# Redesigning a minibinder against a bacterial acylphosphatase

The target was a bacterial acylphosphatase, a small enzyme that hydrolyses acyl phosphates.

Target sequence: MAKTAFKGYLSGLVQGVGMRYSVSQVAKEIGVSGGYVRNLRDGRVEVYIEGDEERVEELKRILESNEVGTGQIEEVEGEWLEPQENLTEFEIRK

Starting binder, 86 residues: SDEPYMNLNPGEKKELSEEIKRELKALIKEIGKAKTLKDVDKVLEKAQKVLHKMSFVYNEPEHKKLLQPLWRELNKRMKAKVAALQ

The site took in the target's loop from Gly12 to Val17, the turn at Arg41 and Asp42, and strands carrying Arg44, Gln72, Glu74 and Glu77. The binder faced it with helices 2 and 3 and the loop between them.

Every structure and outcome here was computed, and none was measured at the bench. Each mutant carried two replacements in the binder and was compared with the parent, the best design up to that point.

1. With Tyr58Gln and Lys79Tyr in place, the binder was predicted to fall far short of the parent. In the binder's loop, Tyr58 had rested against target Leu13, Gln72 and Glu74, hydrogen-bonding to the last. Lys79, on helix 3, had formed a salt bridge with target Glu77. The mutant could not be docked reliably, perhaps because it gave up both a broad ring and a positive charge.

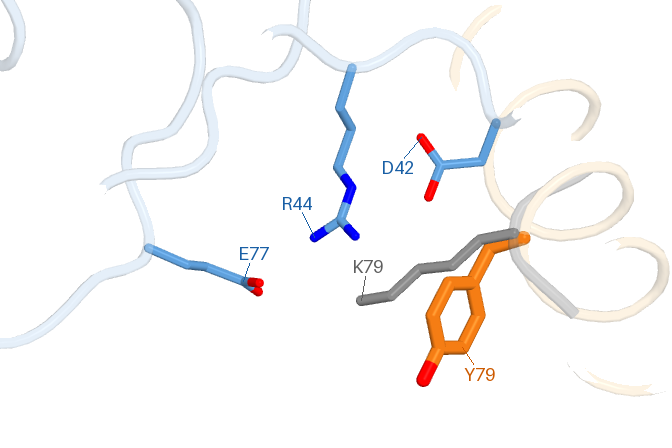
Lys79Tyr laid onto the parent's pose near target Asp42, Arg44 and Glu77, with the old side chain gray, the new one orange and target residues blue. The close-ups each come from a single predicted structure, whose polar contacts are dashed; only those that persist from model to model count as bonds in the text.

2. With Asp41Met and Arg72Ile, predicted binding was much weaker than for the parent. Asp41 on helix 2 had paired with target Arg41, and Arg72 on helix 3 with target Glu74. Hydrophobic side chains can make neither salt bridge, which may explain why no dependable binding position emerged.

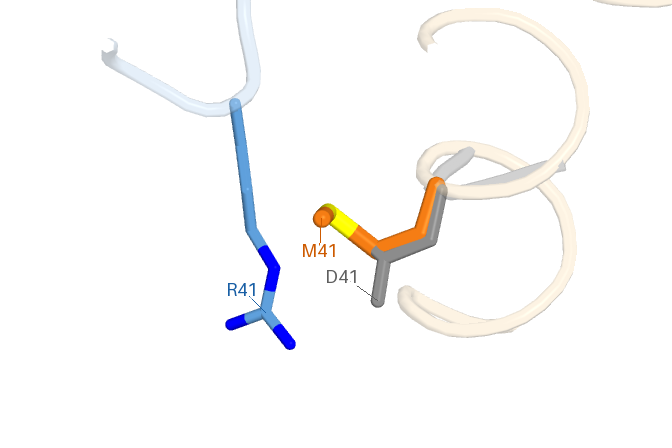
Asp41Met laid onto the parent's pose beside target Arg41.

3. The computed outcome for Leu44Ile and Tyr58His was a large loss. Leu44, on helix 2, had leaned on target Arg41. Isoleucine branches closer to the backbone, and histidine has less reach than tyrosine, so either could have spoiled the fit. The binder's placement was too uncertain to tell.

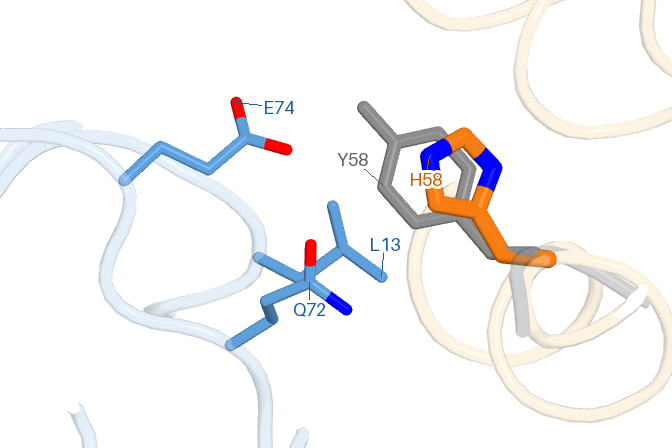
Tyr58His laid onto the parent's pose near target Leu13, Gln72 and Glu74.

4. With Asn75Gln and Lys79Arg, the binder ranked far above the parent in the predictions. On helix 3, Asn75 had grazed target Gly12, Asp42 and Gly43, while Gln75 grazed Ser11, Gly12 and Glu74. Arg79, like the lysine, bridged to target Glu77 and lay against Asp42 and the like-charged Arg44. Binder Leu51 lost touch with target Gln15. These contacts do not explain so large a gain. Both replacements were carried forward.

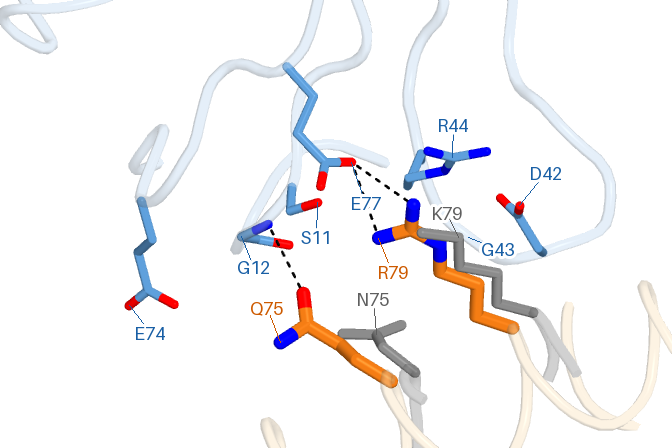
Asn75Gln and Lys79Arg among target Ser11, Gly12, Asp42, Arg44, Glu74 and Glu77.

5. With Leu37Asn and Arg79Tyr in place, the binder was expected to underperform the parent. Asn37, on helix 2, still touched target Arg41, and binder Val40 joined it. Tyr79 stayed against target Asp42 and Arg44 but lost the salt bridge to Glu77. That pairing may have been worth more than relief from the positive charge of target Arg44.

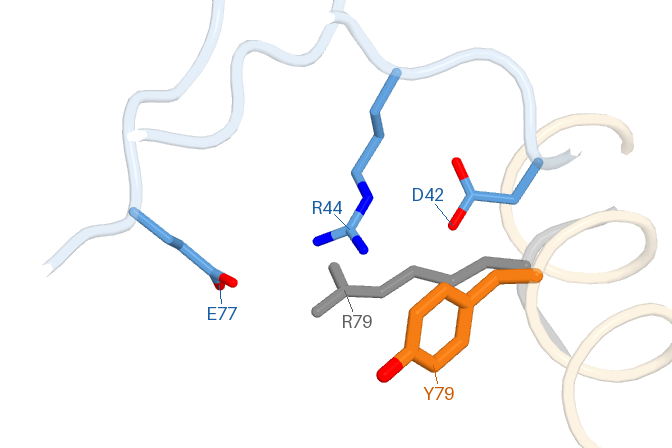
Arg79Tyr beside target Asp42, Arg44 and Glu77.

6. With Leu44Asn and Leu51Gln, predicted binding was stronger than for the parent. On helix 2, the leucines had made nonpolar contacts with target Arg41 and Leu13, respectively. Asn44 instead hydrogen-bonded to target Gln15, while Gln51 lay against Gln15 and bonded to the backbone of Val14 and Gln15. Binder Met78 also settled against target Asp42. Amides probably suited this loop because they could satisfy its exposed polar groups. This mutant became the parent.

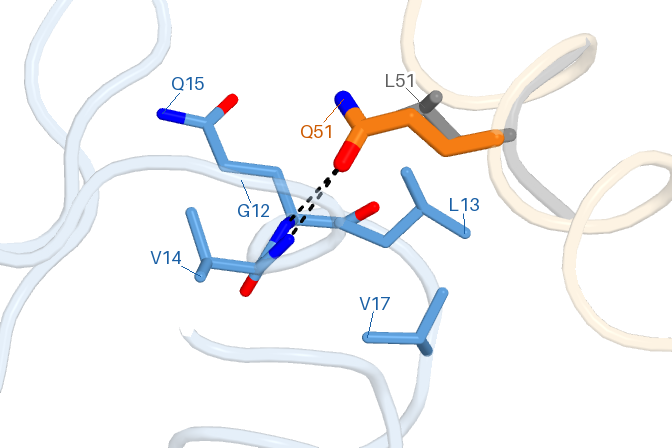
Leu51Gln against target Gly12, Leu13, Val14, Gln15 and Val17.

7. The modelled outcome for Asp41Gln and Trp71Arg was a wash. Gln41 only brushed target Arg41, giving up the salt bridge, though binder Asn44 now touched that arginine. On helix 3, Arg71 kept the tryptophan's contacts with target Gly12 and Leu13, including a backbone hydrogen bond to Gly12, and added a salt bridge to Glu74. Binder Gln51 lost its hold on target Val14 and Gln15. Gains and losses may have cancelled, and the parent stayed.

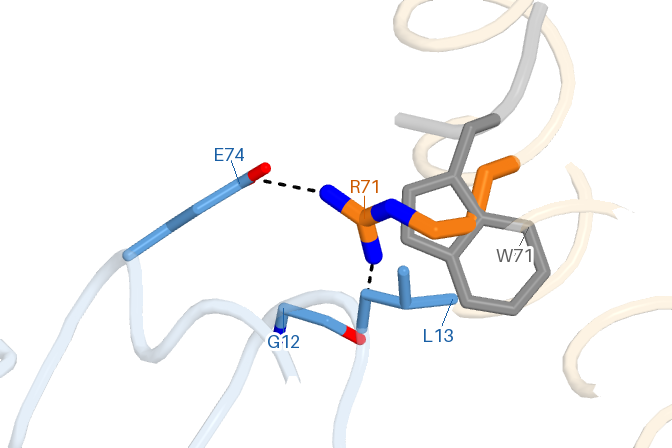
Trp71Arg near target Gly12, Leu13 and Glu74.

8. With Asn44Leu and Arg79Lys, two reversions, the binder ranked below the parent in predicted binding. Leu44 traded the hydrogen bond to target Gln15 for contact with Arg41. Lys79 still paired with target Glu77 but no longer lay against Asp42. Binder Gln75 gained a backbone bond to target Gly12, but binder Arg72 lost its salt bridge, and Gln51 and Trp71 lost some packing. Neither reversion could be singled out.

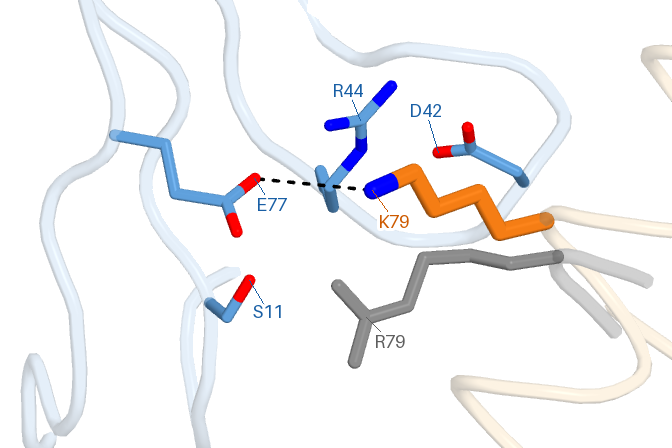
Arg79Lys near target Ser11, Asp42, Arg44 and Glu77.

9. With Tyr58Arg and Arg79His in place, the binder was predicted to trail the parent badly. Arg58 hydrogen-bonded to the backbone of target Gly71 but kept none of the tyrosine's contacts. His79, shorter and mostly neutral, skimmed target Asp42 and Arg44 and made no bridge to Glu77. Binder Lys64 also lost its bond to target Gln72, so the damage appeared to be widespread.

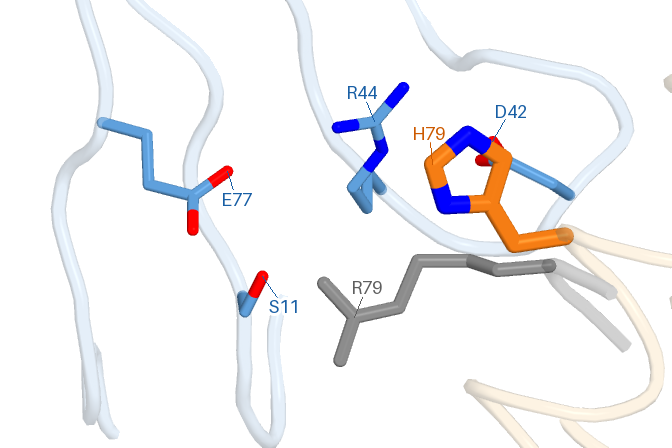
Arg79His near target Ser11, Asp42, Arg44 and Glu77.

10. With Asp41Asn and Gln48Asp, computed binding was far weaker than for the parent. Gln48, on helix 2, had both lain against target Gln15 and hydrogen-bonded to it. Aspartate is shorter and costly to bury, while Asn41 lacked the charge to pair with target Arg41. With no trustworthy model of the complex, these reasons remained guesses.

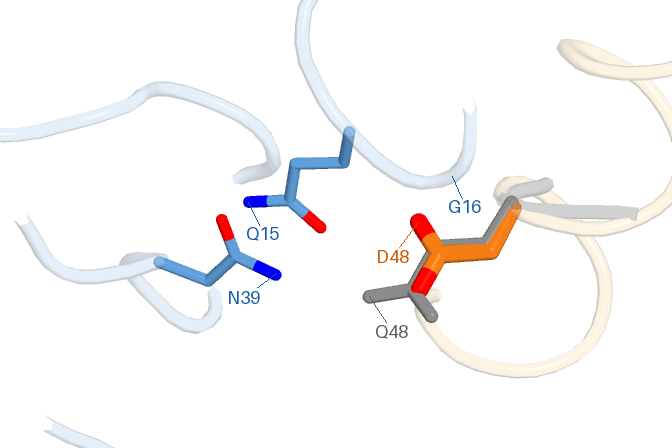
Gln48Asp near target Gln15, Gly16 and Asn39.

11. The predicted outcome for Gln48Ser and Val82Trp was a heavy loss. Ser48 kept a hydrogen bond to target Gln15 but not the packing. On helix 3, Val82 had touched target Arg41 and Asp42, whereas Trp82 touched only Arg41. Serine may have been too small for its place, or tryptophan too bulky for the turn.

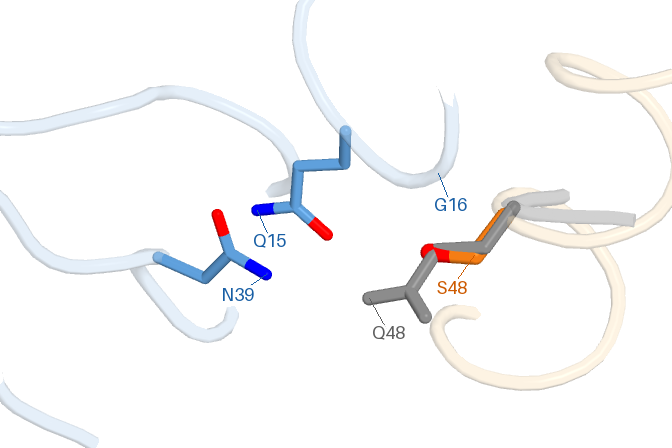
Gln48Ser near target Gln15, Gly16 and Asn39.

12. With Asn44Ala and Val82Phe, the binder ranked far below the parent in the models. Ala44 could not hydrogen-bond to target Gln15 and merely grazed Arg41. Phe82 kept valine's partners, yet binder Leu37 came away from target Arg41, and binder Gln48 lost its bond to Gln15. The missing amide or the larger ring may have unsettled helix 2.

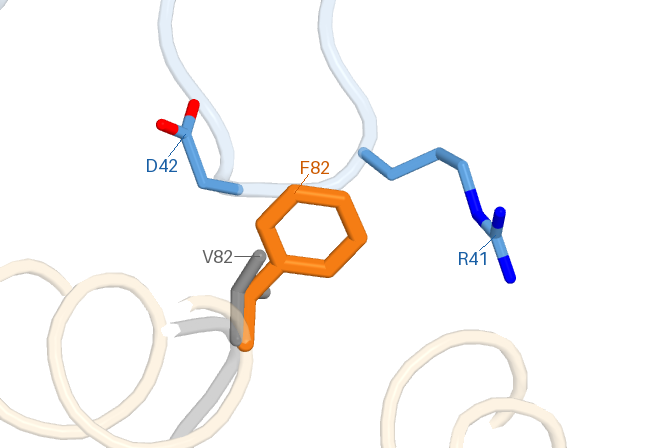
Val82Phe beside target Arg41 and Asp42.

13. With Gln51Asp and Asn59Asp in place, the binder was expected to do far worse than the parent. Gln51 had bonded to the backbone of target Val14 and Gln15, and Asn59, in the binder's loop, to target Gln72. No convincing complex emerged. Aspartate cannot donate hydrogen bonds as an amide does, and a new negative charge near target Glu74 may also have hurt.

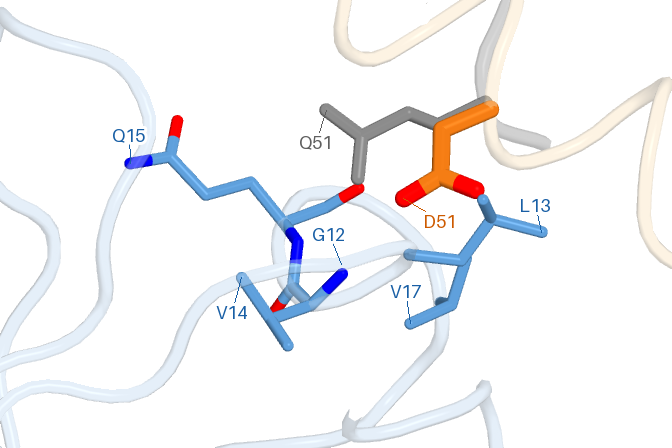
Gln51Asp laid onto the parent's pose near target Gly12, Leu13, Val14, Gln15 and Val17.

14. With Asp41Tyr and Gln48Leu, predicted binding was much weaker than for the parent. Tyr41 still touched target Arg41, and Leu48 target Gln15, but the salt bridge and hydrogen bond were gone. Binder Leu37 and Val82 also lost contact with target Arg41, as did Gln51 with the Gln15 side of the site through packing. Bulk seemed a poor substitute for polar pairing.

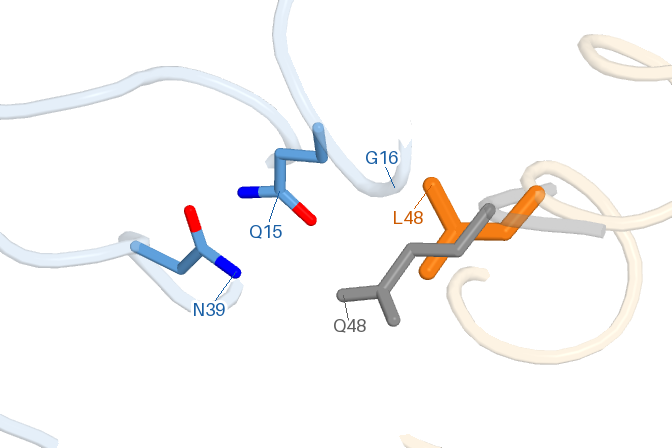
Gln48Leu near target Gln15, Gly16 and Asn39.

15. The computed outcome for Asn59Gly and Gln68Arg was roughly a tie. Gly59 gave up the hydrogen bond to target Gln72. On helix 3, Arg68 turned a hydrogen bond with target Glu74 into a salt bridge. Binder Lys64 also paired with that glutamate, while binder Arg72 let go, suggesting that positive charges were competing for one partner. The parent stayed.

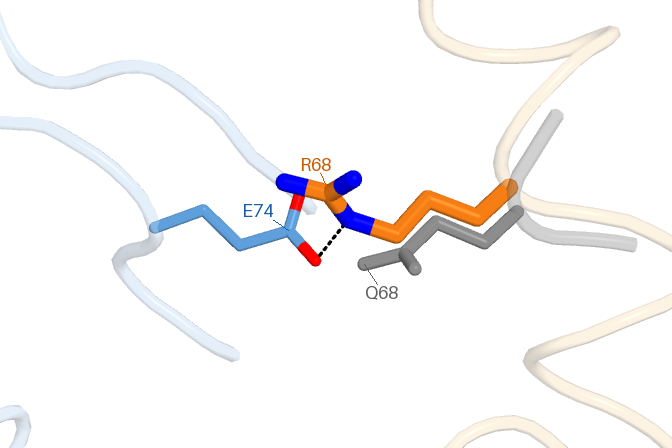
Gln68Arg beside target Glu74.

16. With Asp41His and Gln48Ile, the binder ranked well below the parent in the predictions, a large drop. His41 made no lasting contact with the target, and Ile48 touched target Gln15 without hydrogen-bonding to it. Losing both polar links from helix 2 was the likely cause.

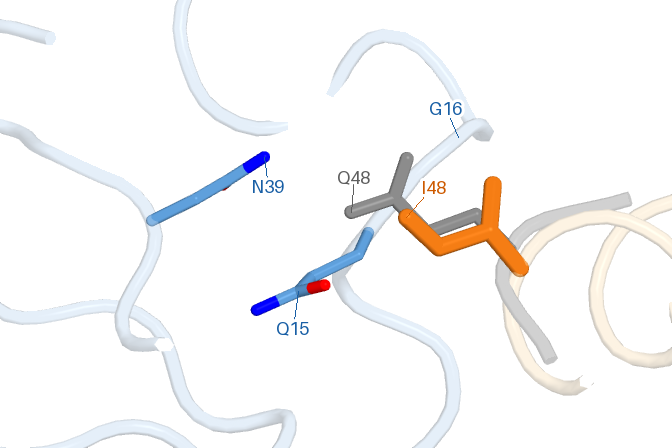
Gln48Ile near target Gln15, Gly16 and Asn39.

17. With Glu3Ala and Trp71His in place, the binder was predicted to outbind the parent. Position 3, in a loop near the binder's N-terminus, had no persistent target contact before or after. His71 stayed against target Leu13 but lost tryptophan's packing and backbone bond at Gly12. The contacts did not explain the gain. Both replacements were kept.

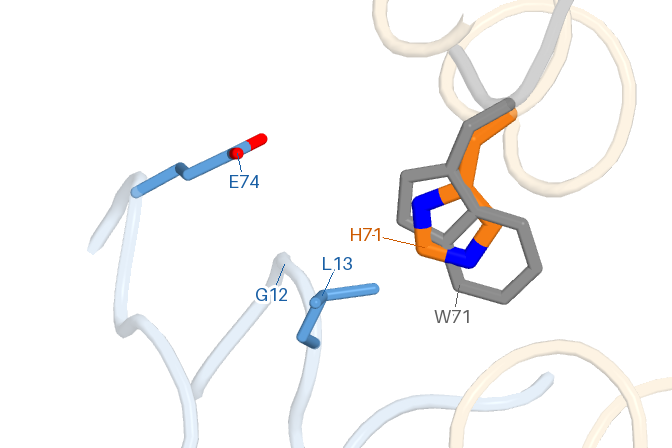
Trp71His near target Gly12, Leu13 and Glu74.

That mutant was the best design overall, with a confidently modelled interface and predicted binding far better than at the start. It carried Glu3Ala, Leu44Asn, Leu51Gln, Trp71His, Asn75Gln and Lys79Arg.

Final binder: SDAPYMNLNPGEKKELSEEIKRELKALIKEIGKAKTLKDVDKVNEKAQKVQHKMSFVYNEPEHKKLLQPLHRELQKRMRAKVAALQ

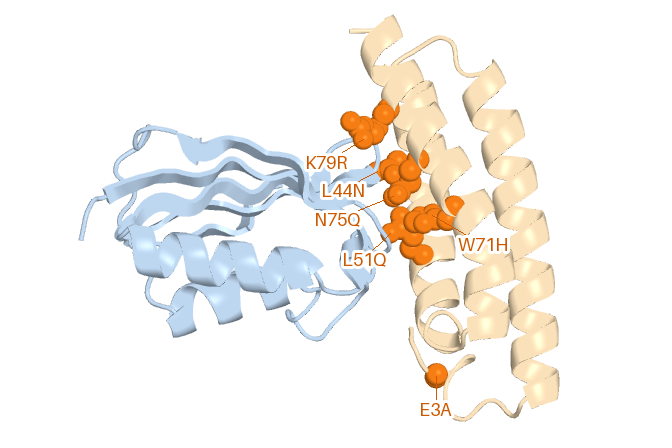
The final complex, with the target pale blue, the binder pale orange and the side chains that differ from the start as orange spheres.

Because replacements came in pairs, preferences at single positions were inferred. The predictions favored amides at binder positions 44, 48 and 51, hydrogen-bonding to target Gln15 and the nearby backbone. Around the target's Arg41 and Asp42 turn, they favored binder Asp41 for its salt bridge, with Leu37, Met78 and a compact Val82 for packing. Glutamine at 41 was tolerated alongside Trp71Arg.

On the other side of the site, they favored binder Tyr58 across target Leu13, Gln72 and Glu74, with binder Met54 and His71 also covering Leu13, and Gln75 bonding to the backbone of target Gly12. Binder Lys64 served target Gln72, Gln68 and Arg72 served target Glu74, and Arg79 reached target Glu77. Extra arginines near target Glu74 brought no net gain in the pairs tried.

The changes to avoid, going by the predicted losses, were replacing binder Tyr58, putting shorter or hydrophobic side chains at 48, aspartate at 51 or large rings at 82, and removing the positive charge at 79.